# Substitutions at an antibody interface with a winged helix-turn-helix regulator

A surface that mixes lysines and arginines with glutamates poses a difficult chemical problem: a binder must complement both kinds of charge while paying to strip water from them. The site examined here, on a winged helix-turn-helix transcriptional regulator from Acetobacterium, was such a surface, and the binder was an antibody Fv. All structures and binding outcomes were computational predictions, not measurements.

Target sequence, possibly one domain of the protein: MSKLNPNEKLIVEYLMKNEKIVNKEASSLTGLSPAQVRRVFVSLQKKQVIEGIGKSRARHYQLTKPEILKYR

Starting design and first lead: VH: EVKLVESGGGLVQPGGSLKLSCATSGFTLDDHRMYWVRQNSEKRLEWVAFIDEGEGDTFYADIVKGRFTISRDNAKNTLYLQMSRLKSEDTAMYYCTRALRRYSSRRVTYLALSDWGQGTLVTVSA VL: DIQMTQTTSSLSASLGDRVTISCRASQDVYKYLNWYQQKPDGTVKLLIFYASKLHSGVPSRFSGSGSGTDYSLTISNLEQEDIATYFCQQDLQFPLTFGGGTKLEIL

In silico complex, binder last:
């Protein structure tokens, strides 16, 4: 499992308690700008830790492989 | 019936450009995760590019990053791969592929390549 | 990146045989391991996903197993149509990576 940086960890920890996250919530959680959050979401998606669901304004992110998180 | 038909391959000089097309039918292109995968003359398969559903993210293999662009036109049910600054190492059969449909809204999503086109050959040679 | 290795590049067997094709990952892929069949004409089909789940329309004589770094595809009761090259592939993370393939020939 690829190592998570501090901002990635915050988002994952949030998703362990909440079903989904959107950019605004991640920005508030991390203190990052919307553009910086997008880059964090891309990094998490490449690691296949999260996936994007939905289109345009309905787009949100959720854990992709929640069962393997228990091995961390 | 899911159908993927690639076109636009051909012979091109190093440094040249090509745009590959993949005509799709039997599903709503905007709702699906799509890939380009290539196979070289040694029969090795290599993932090239990914585009998520909707206006979602794109990812590229490092060796093509900055040179290739995956895109789609949902109104035309067509996936594209724009290739620029082509190298001899890019010579391959290029396949359009579709990811396996998600089984659960709250569960693990599989990214297996459930549907493949017939491929289009790109040859980069002086 | 996760390297996928199929050490057997070609394999010969007789009709009706049981054959097993191996695949090793450079690190644990947590069963995110898929198998594909490429026929001599180039047609590619998904056989198995998530190590052992049979894709729709695939004959039950195909099965997958394994965990951790070691995975196998088994073909029971080999038929003429099974002449193909078989590839493993991990979908745990990007970049998606494939094994080198195992070409199956029937004597």
């Amino acid at each position: 499992m690829s190592k998570l940086n501090p901002n990635e960890k915050l988002i994952v920890e949030y998703l362990m308690k909440n079903e989904k996250i959107v950019n605004k919530e991640a920005s508030s959680l991390t203190g990052l700008s919307p553009a910086q959050v997008r880059r964090v979401f891309v990094s998490l998606q490449k690691k296949q830790v999260i996936e994007g669901i939905g289109k345009s304004r309905a787009r949100h992110y959720q854990l992709t492989k929640p069962e393997i998180l228990k091995y961390r | 019936e899911v159908k993927l038909v690639e076109s636009g391959g051909g012979l091109v000089q190093p440094g040249g450009s090509l745009k590959l097309s993949c005509a799709t039918s039997g599903f709503t292109l905007d709702d699906h995760r799509m890939y380009w995968v290539r196979q070289n003359s040694e029969k090795r398969l290599e993932w090239v590019a990914f585009i998520d559903e909707g206006e979602g993210d794109t990812f590229y293999a490092d060796i093509v990053k900055g040179r290739f662009t995956i895109s789609r036109d949902n109104a035309k049910n067509t996936l594209y791969l724009q290739m620029s600054r082509l190298k001899s190492e890019d010579t391959a059969m290029y396949y359009c592929t579709r990811a396996l449909r998600r089984y659960s809204s709250r569960r693990v999503t599989y990214l297996a390549l459930s549907d493949w086109g017939q491929g289009t050959l790109v040859t980069v040679s002086a | 990146d996760i390297q996928m290795t199929q050490t057997t590049s070609s394999l010969s067997a007789s009709l009706g045989d049981r054959v097993t094709i191996s695949c090793r990952a450079s690190q644990d892929v947590y069963k995110y391991l898929n198998w594909y069949q490429q026929k001599p004409d180039g047609t590619v089909k998904l056989l198995i996903f998530y190590a052992s789940k049979l894709h729709s329309g695939v004959p039950s004589r195909f099965s997958g197993s394994g965990s951790g770094t070691d995975y196998s595809l088994t073909i029971s009761n080999l038929e003429q149509e099974d002449i193909a090259t078989y590839f493993c592939q991990q979908d745990l993370q990007f970049p998606l990576t494939f094994g080198g393939g195992t070409k199956l020939e029937i004597l």

Numbering is sequential along each chain and follows no antibody scheme. Binder residues are marked heavy or light, and all others belong to the target.

## Mutant 1

With light Y50F and light D91N, binding was predicted to be poorer than in the starting design. The original residues had only grazed target E67 and K65, respectively, and the mutant could not be placed reliably. Removing a negative charge near a lysine may have mattered, but such marginal contacts did not explain the loss.

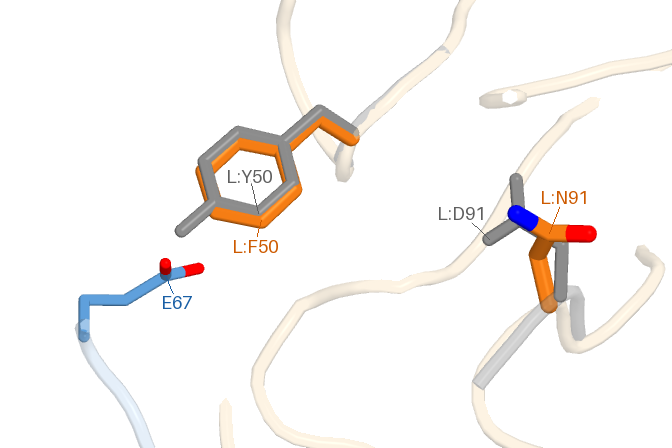
Light Y50F and light D91N are overlaid on the earlier pose near target E67, with old side chains gray, new ones orange and target residues blue. In every panel, a dashed line is a polar contact in that particular model; the discussion ignores those that don't recur across predictions.

## Mutant 2

The mutant carrying heavy R106V and light F94D behaved as a weaker binder in the prediction. Light F94 had rested against target K46 and Q48 and shared a backbone hydrogen bond with K46, whereas heavy R106 had only brushed E19. No dependable pose emerged. Aspartate probably could not replace the ring's packing, although its effect was not isolated.

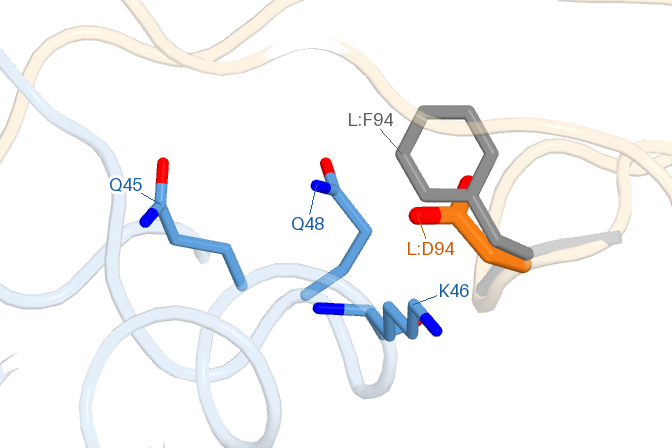
Light F94D is overlaid on the earlier pose beside target Q45, K46 and Q48.

## Mutant 3

Our model estimated that heavy D30P, D31G and G54T, together with light Y32F, diminished binding. Both aspartates had formed salt bridges with target K55, which heavy G54 scarcely reached. Light Y32 had lain against K65 and hydrogen-bonded to E67. The new arrangement was uncertain, but losing the carboxylates and the tyrosine hydroxyl plausibly removed useful polar pairings.

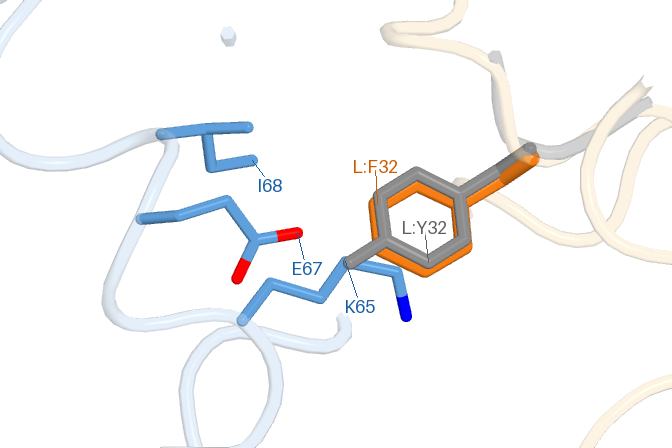
Light Y32F is superimposed on the earlier pose with target K65, E67 and I68.

## Mutant 4

The computed effect of heavy D30Y and heavy F59W on binding was detrimental, so the starting design remained the current lead. Heavy D30 had paired with target K55, and heavy F59 had covered the helical residues V42, Q45 and K46. Loss of the salt bridge was a possible cause, but without a reliable pose the fit of the larger ring could not be judged.

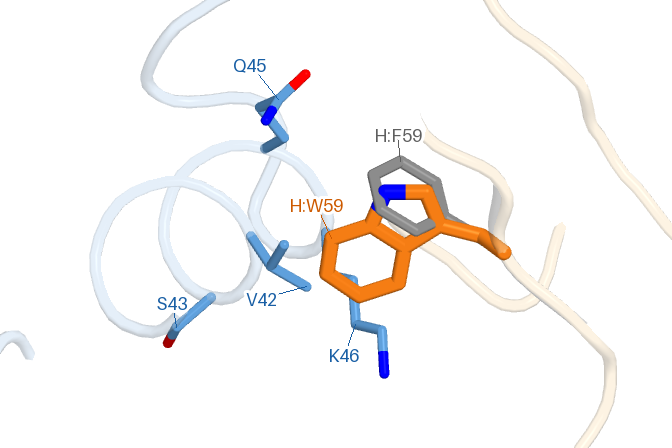
Heavy F59W is overlaid on the earlier pose beside target V42, S43, Q45 and K46.

## Mutant 5

The combination of heavy D52T, F59W and Y103R with light Y30V helped predicted binding, and this mutant became the current lead. In a shifted pose, heavy W59 lay against target Q45 and K46, and light V30 met L69 where the tyrosine had met I68. Heavy T52 gave up the salt bridge to R59, while heavy position 103 had no stable contact before or after.

Elsewhere, light D91 gained a salt bridge and heavy Y110 a backbone hydrogen bond, both with K65, although hydrogen bonds to Q45 and E67 were lost. The benefit may have come from this overall rearrangement. Heavy F59W had now appeared in both a loss and a gain, showing how little a combined mutant reveals about any one substitution.

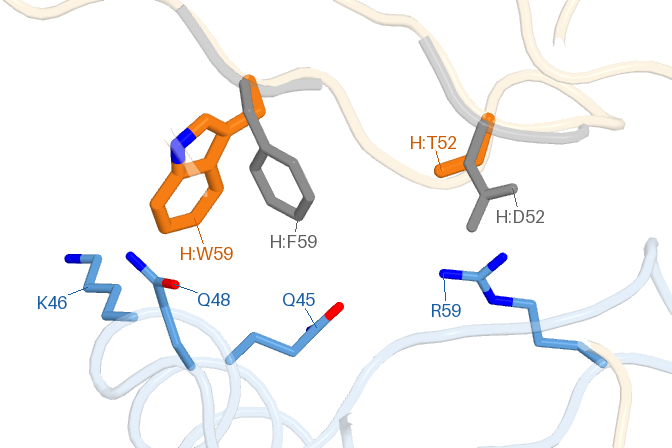
Heavy F59W and heavy D52T are shown with target Q45, K46, Q48 and R59, the old binder overlaid on the new pose.

## Mutant 6

The mutant with heavy T52D, heavy E55Y and light Q93E was predicted to bind far better, and it became the current lead. The pose shifted again. Heavy Y55 packed against target R38 and R59, where the glutamate had found no stable partner, and light E93 replaced marginal contacts with a salt bridge to R72. The restored heavy D52 hydrogen-bonded to Q45 despite lying near the like-charged E51, and heavy D57 gained a salt bridge to R38.

Aromatic rings pack well against the flat guanidinium group of arginine, and carboxylates complement its charge. Both kinds of pairing may have contributed.

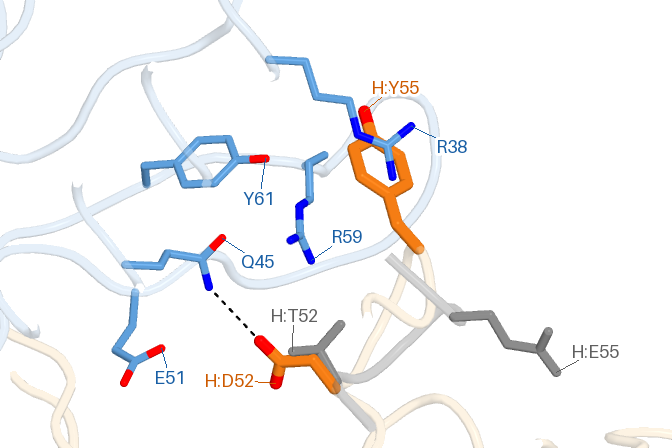
Heavy E55Y and heavy T52D are shown with target R38, Q45, E51, R59 and Y61, the old binder overlaid on the new pose.

## Mutant 7

With heavy R33Y, E53A and W59F, binding was expected to be far poorer than in the current lead. Heavy R33 had formed a salt bridge with target E51, heavy E53 had contacted I53, G54 and R59, and heavy W59 had covered Q45 and K46. No trustworthy pose remained, perhaps because charge pairing and packing were reduced together.

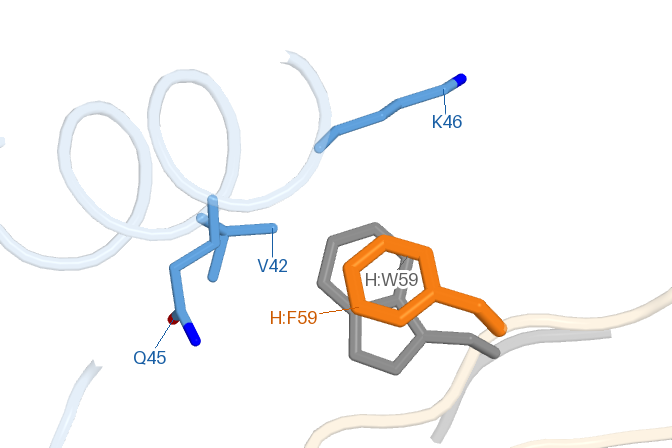
Heavy W59F is superimposed on the earlier pose with target V42, Q45 and K46.

## Mutant 8

The mutant bearing heavy E53Q, D57E, S104N and Y110I was modelled as a compromised binder. Heavy Q53 lost the hydrogen bonds to target G54 and R59, and the longer heavy E57 switched its salt bridge from R38 to R59. Heavy I110 lost the tyrosine's packing against E51, and heavy N104 lost a faint contact with Q62. Salt bridges from heavy D31 and heavy R33 also disappeared, and new contacts from heavy Y55 and light L92 apparently did not compensate.

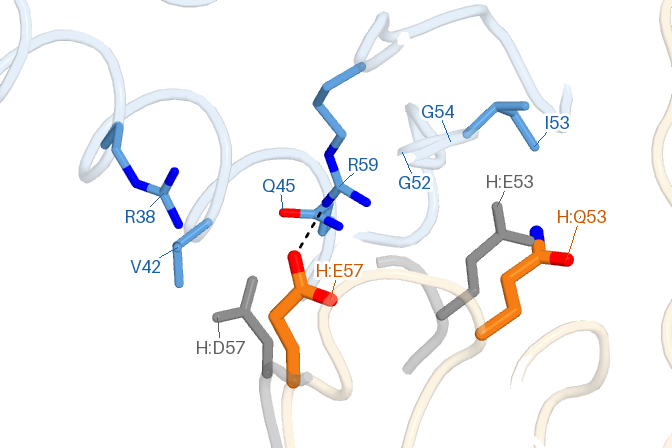
Heavy E53Q and heavy D57E are shown among target R38, G52, I53, G54 and R59.

## Mutant 9

Our model estimated that heavy R106K and heavy V108G greatly diminished binding. Heavy V108 had packed against target E51 and I53 while its backbone hydrogen-bonded to L63 and T64; glycine retained only glancing contacts. Heavy K106 lost the arginine's contact with E19. Glycine can form the same backbone bonds as valine, so their loss suggested a loop that was less firmly positioned.

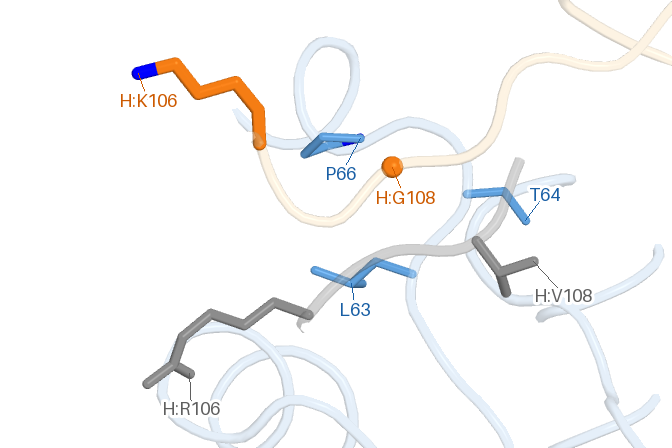
Heavy V108G and heavy R106K are shown with target L63, T64 and P66, the old binder overlaid on the new pose.

## Mutant 10

The predicted effect of heavy D30R, heavy D57G and light Y32L was strongly detrimental. The aspartates had paired with target K55 and R38, respectively, and light Y32 had lain along K65 and hydrogen-bonded to E67. The mutant had no well-defined pose. Reversing a charge beside K55 was a plausible liability, as was removing either of the other side chains.

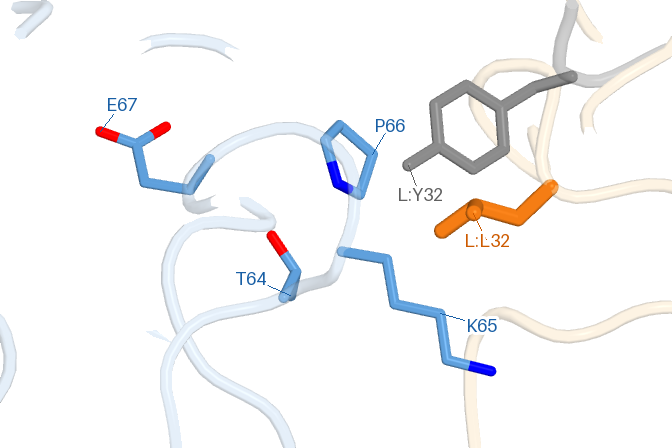
Light Y32L is shown beside target T64, K65, P66 and E67.

## Mutant 11

Combining heavy Y55W and V108A with light D91F and E93R hurt computed binding severely. In the current lead, heavy Y55 had covered target R38 and R59, heavy V108 had packed against E51 and I53, and the light D91 backbone had bonded to K65. Light E93R put a positive charge where a salt bridge to R72 had been. Repulsion was therefore plausible, but no reliable pose was available to distinguish it from disturbed packing.

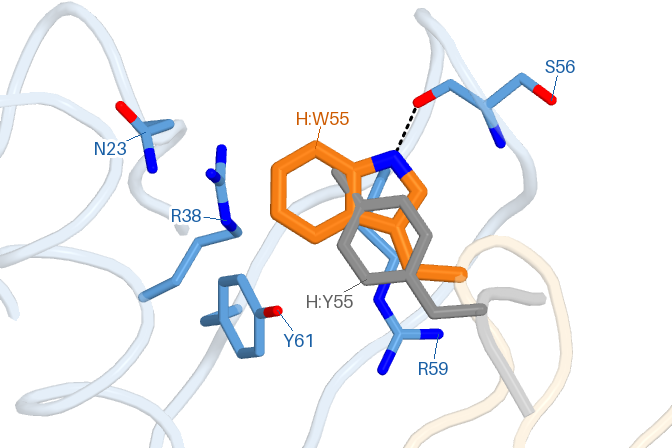
Heavy Y55W is shown with target N23, R38, S56, R59 and Y61.

## Mutant 12

The mutant with heavy T109R and light D28S was predicted to bind far worse. Heavy T109 had hydrogen-bonded to the backbone of target T64 and rested against K65, while light D28 had only skimmed Y71. The new geometry was unresolved, but a long, positive side chain probably fitted poorly in a threonine's place beside a lysine.

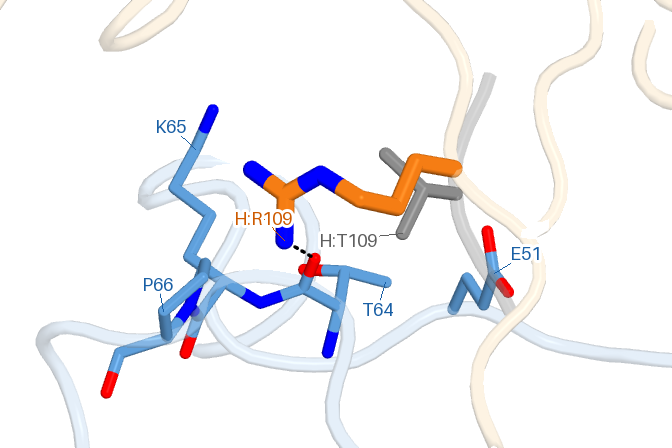
Heavy T109R is shown with target E51, T64, K65 and P66.

## Mutant 13

With heavy W59D and light E93A, binding was expected to be much poorer. The pose shifted, heavy D59 kept only a faint contact with target K46, and light A93 lost the salt bridge to R72. Although an acid might seem a natural partner for K46, this patch appeared to favor a broad ring lying across the methylene groups of Q45 and K46. The two losses could not be separated.

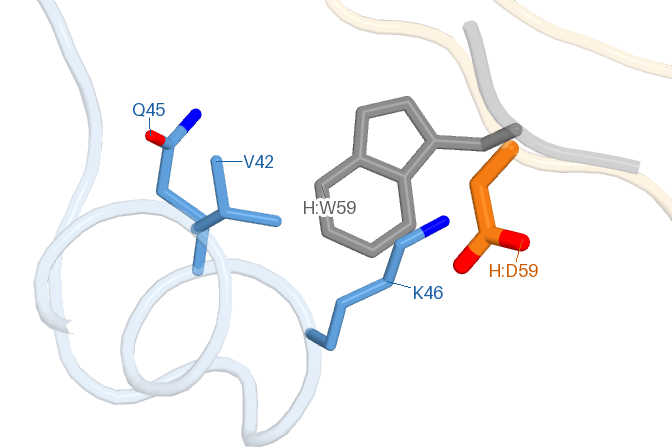
Heavy W59D is shown beside target V42, Q45 and K46.

## Mutant 14

The mutant carrying heavy L111Y and light V30F behaved as an improved binder in the prediction and became the current lead. Heavy Y111 hydrogen-bonded to target E51, where leucine had made no lasting contact. Light F30 packed against M1, I68 and Y71, a more hydrophobic set than the E67 and Y71 reached by valine.

Nearby, heavy R101 took over the E51 salt bridge from heavy R33, which now bonded to Q48. Heavy D52 left Q45 and the like-charged E51 to pair with R59. Better charge matching and broader nonpolar packing may both have helped.

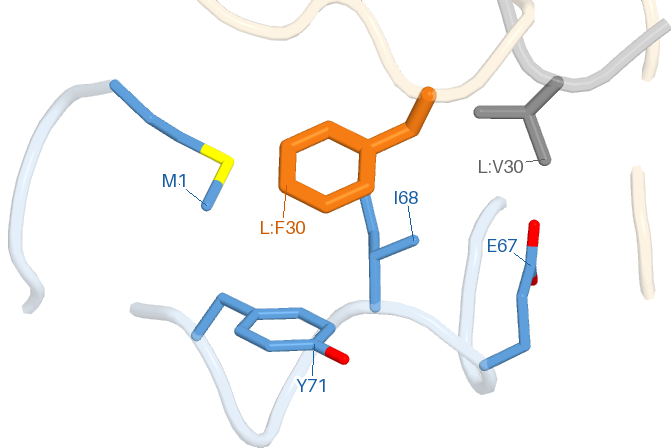
Light V30F is shown with target M1, E67, I68 and Y71.

## Mutant 15

Our model estimated that heavy R33Y, V108I and Y110V sharply diminished binding relative to the current lead. Heavy R33 had hydrogen-bonded to target Q48, heavy V108 had sat against P66, and heavy Y110 had lacked a stable partner. The mutant could not be positioned with confidence. Heavy R33Y had also featured in mutant 7, which made it a suspect without establishing its role.

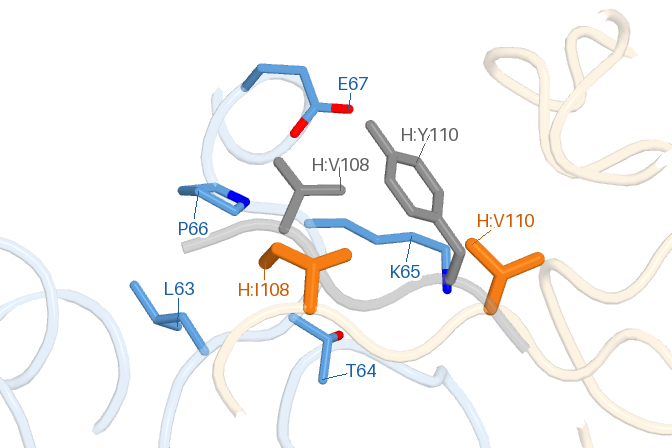
Heavy V108I and heavy Y110V are overlaid on the earlier pose along target L63 to E67.

## Mutant 16

The modelled effect of heavy Y55S, W59E and R107Y on binding was highly detrimental. Heavy Y55 had covered target R38 and R59, heavy W59 had spanned V42, Q45 and K46, and heavy R107 had hydrogen-bonded to the backbone of L15 and N18. No credible pose was obtained, possibly because small or charged side chains could not replace the CDR-H2 rings.

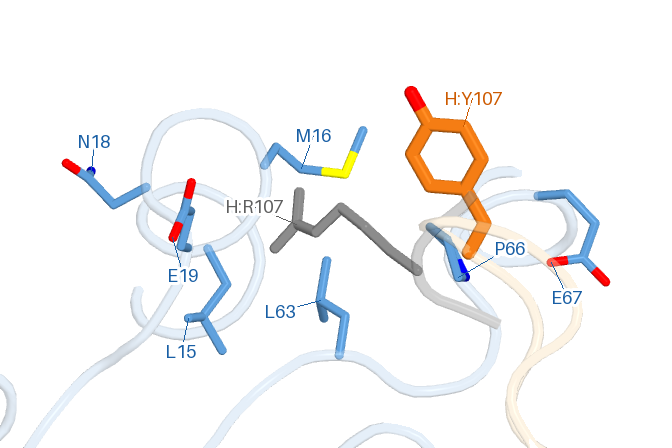
Heavy R107Y is overlaid on the earlier pose with target L15, M16, N18, E19, L63, P66 and E67.

## Mutant 17

The heavy W59E and heavy R103N substitutions hurt predicted binding badly, and the current lead was retained. In a shifted pose, heavy E59 hardly reached target Q45 and K46, against which the tryptophan had packed. Heavy N103 lost the arginine's salt bridge to E51, its packing against Q62 and its hydrogen bond to the L63 backbone. Heavy R103 had made no stable contact when introduced, so its role apparently developed as the interface changed.

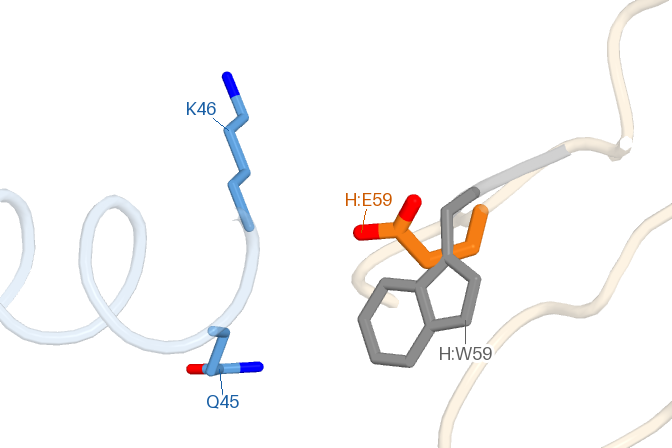
Heavy W59E is shown with target Q45 and K46, the old binder overlaid on the new pose.

## The resulting design

Mutant 14 was the best design overall, with a confidently modelled interface and far better predicted binding than the start. It carried heavy E55Y, F59W, Y103R and L111Y, together with light Y30F and Q93E.

Final sequence: VH: EVKLVESGGGLVQPGGSLKLSCATSGFTLDDHRMYWVRQNSEKRLEWVAFIDEGYGDTWYADIVKGRFTISRDNAKNTLYLQMSRLKSEDTAMYYCTRALRRRSSRRVTYYALSDWGQGTLVTVSA VL: DIQMTQTTSSLSASLGDRVTISCRASQDVFKYLNWYQQKPDGTVKLLIFYASKLHSGVPSRFSGSGSGTDYSLTISNLEQEDIATYFCQQDLEFPLTFGGGTKLEIL

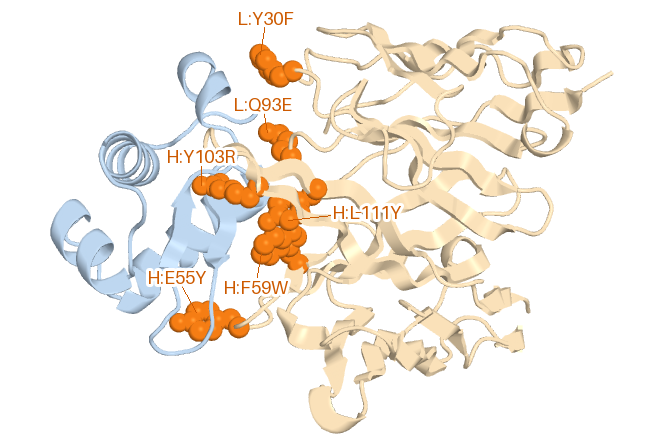
The final complex is shown with the target pale blue, the binder pale orange and side chains that differ from the start as orange spheres.

## What the predictions favored

Because no substitution was tested alone, these preferences were inferences. The predictions favored acids facing the target's basic residues: heavy D30 and D31 at target K55, heavy D52 at target R59, heavy D57 at target R38, and light E93 at target R72. Target E51 called for positive charges and hydroxyls, supplied by heavy R101, R103, T109 and Y111.

Aromatic side chains provided much of the packing. The favored arrangement placed heavy Y55 against target R38 and R59, heavy W59 across target V42, Q45 and K46, and light F30 against target M1, I68 and Y71. It also kept light Y32 beside target K65 and E67, and light F94 beside target K46 and Q48. In CDR-H3, the compact, branched heavy V108 and T109 suited the stretch from target T64 to P66.

The predictions disfavored mutants that replaced paired acids with arginine, changed the size of heavy V108 or T109, or removed heavy R33 or light Y32. Charge matching alone appeared insufficient: even beside target K46, every mutant that exchanged the ring at heavy 59 or light 94 for an acid was predicted to bind worse.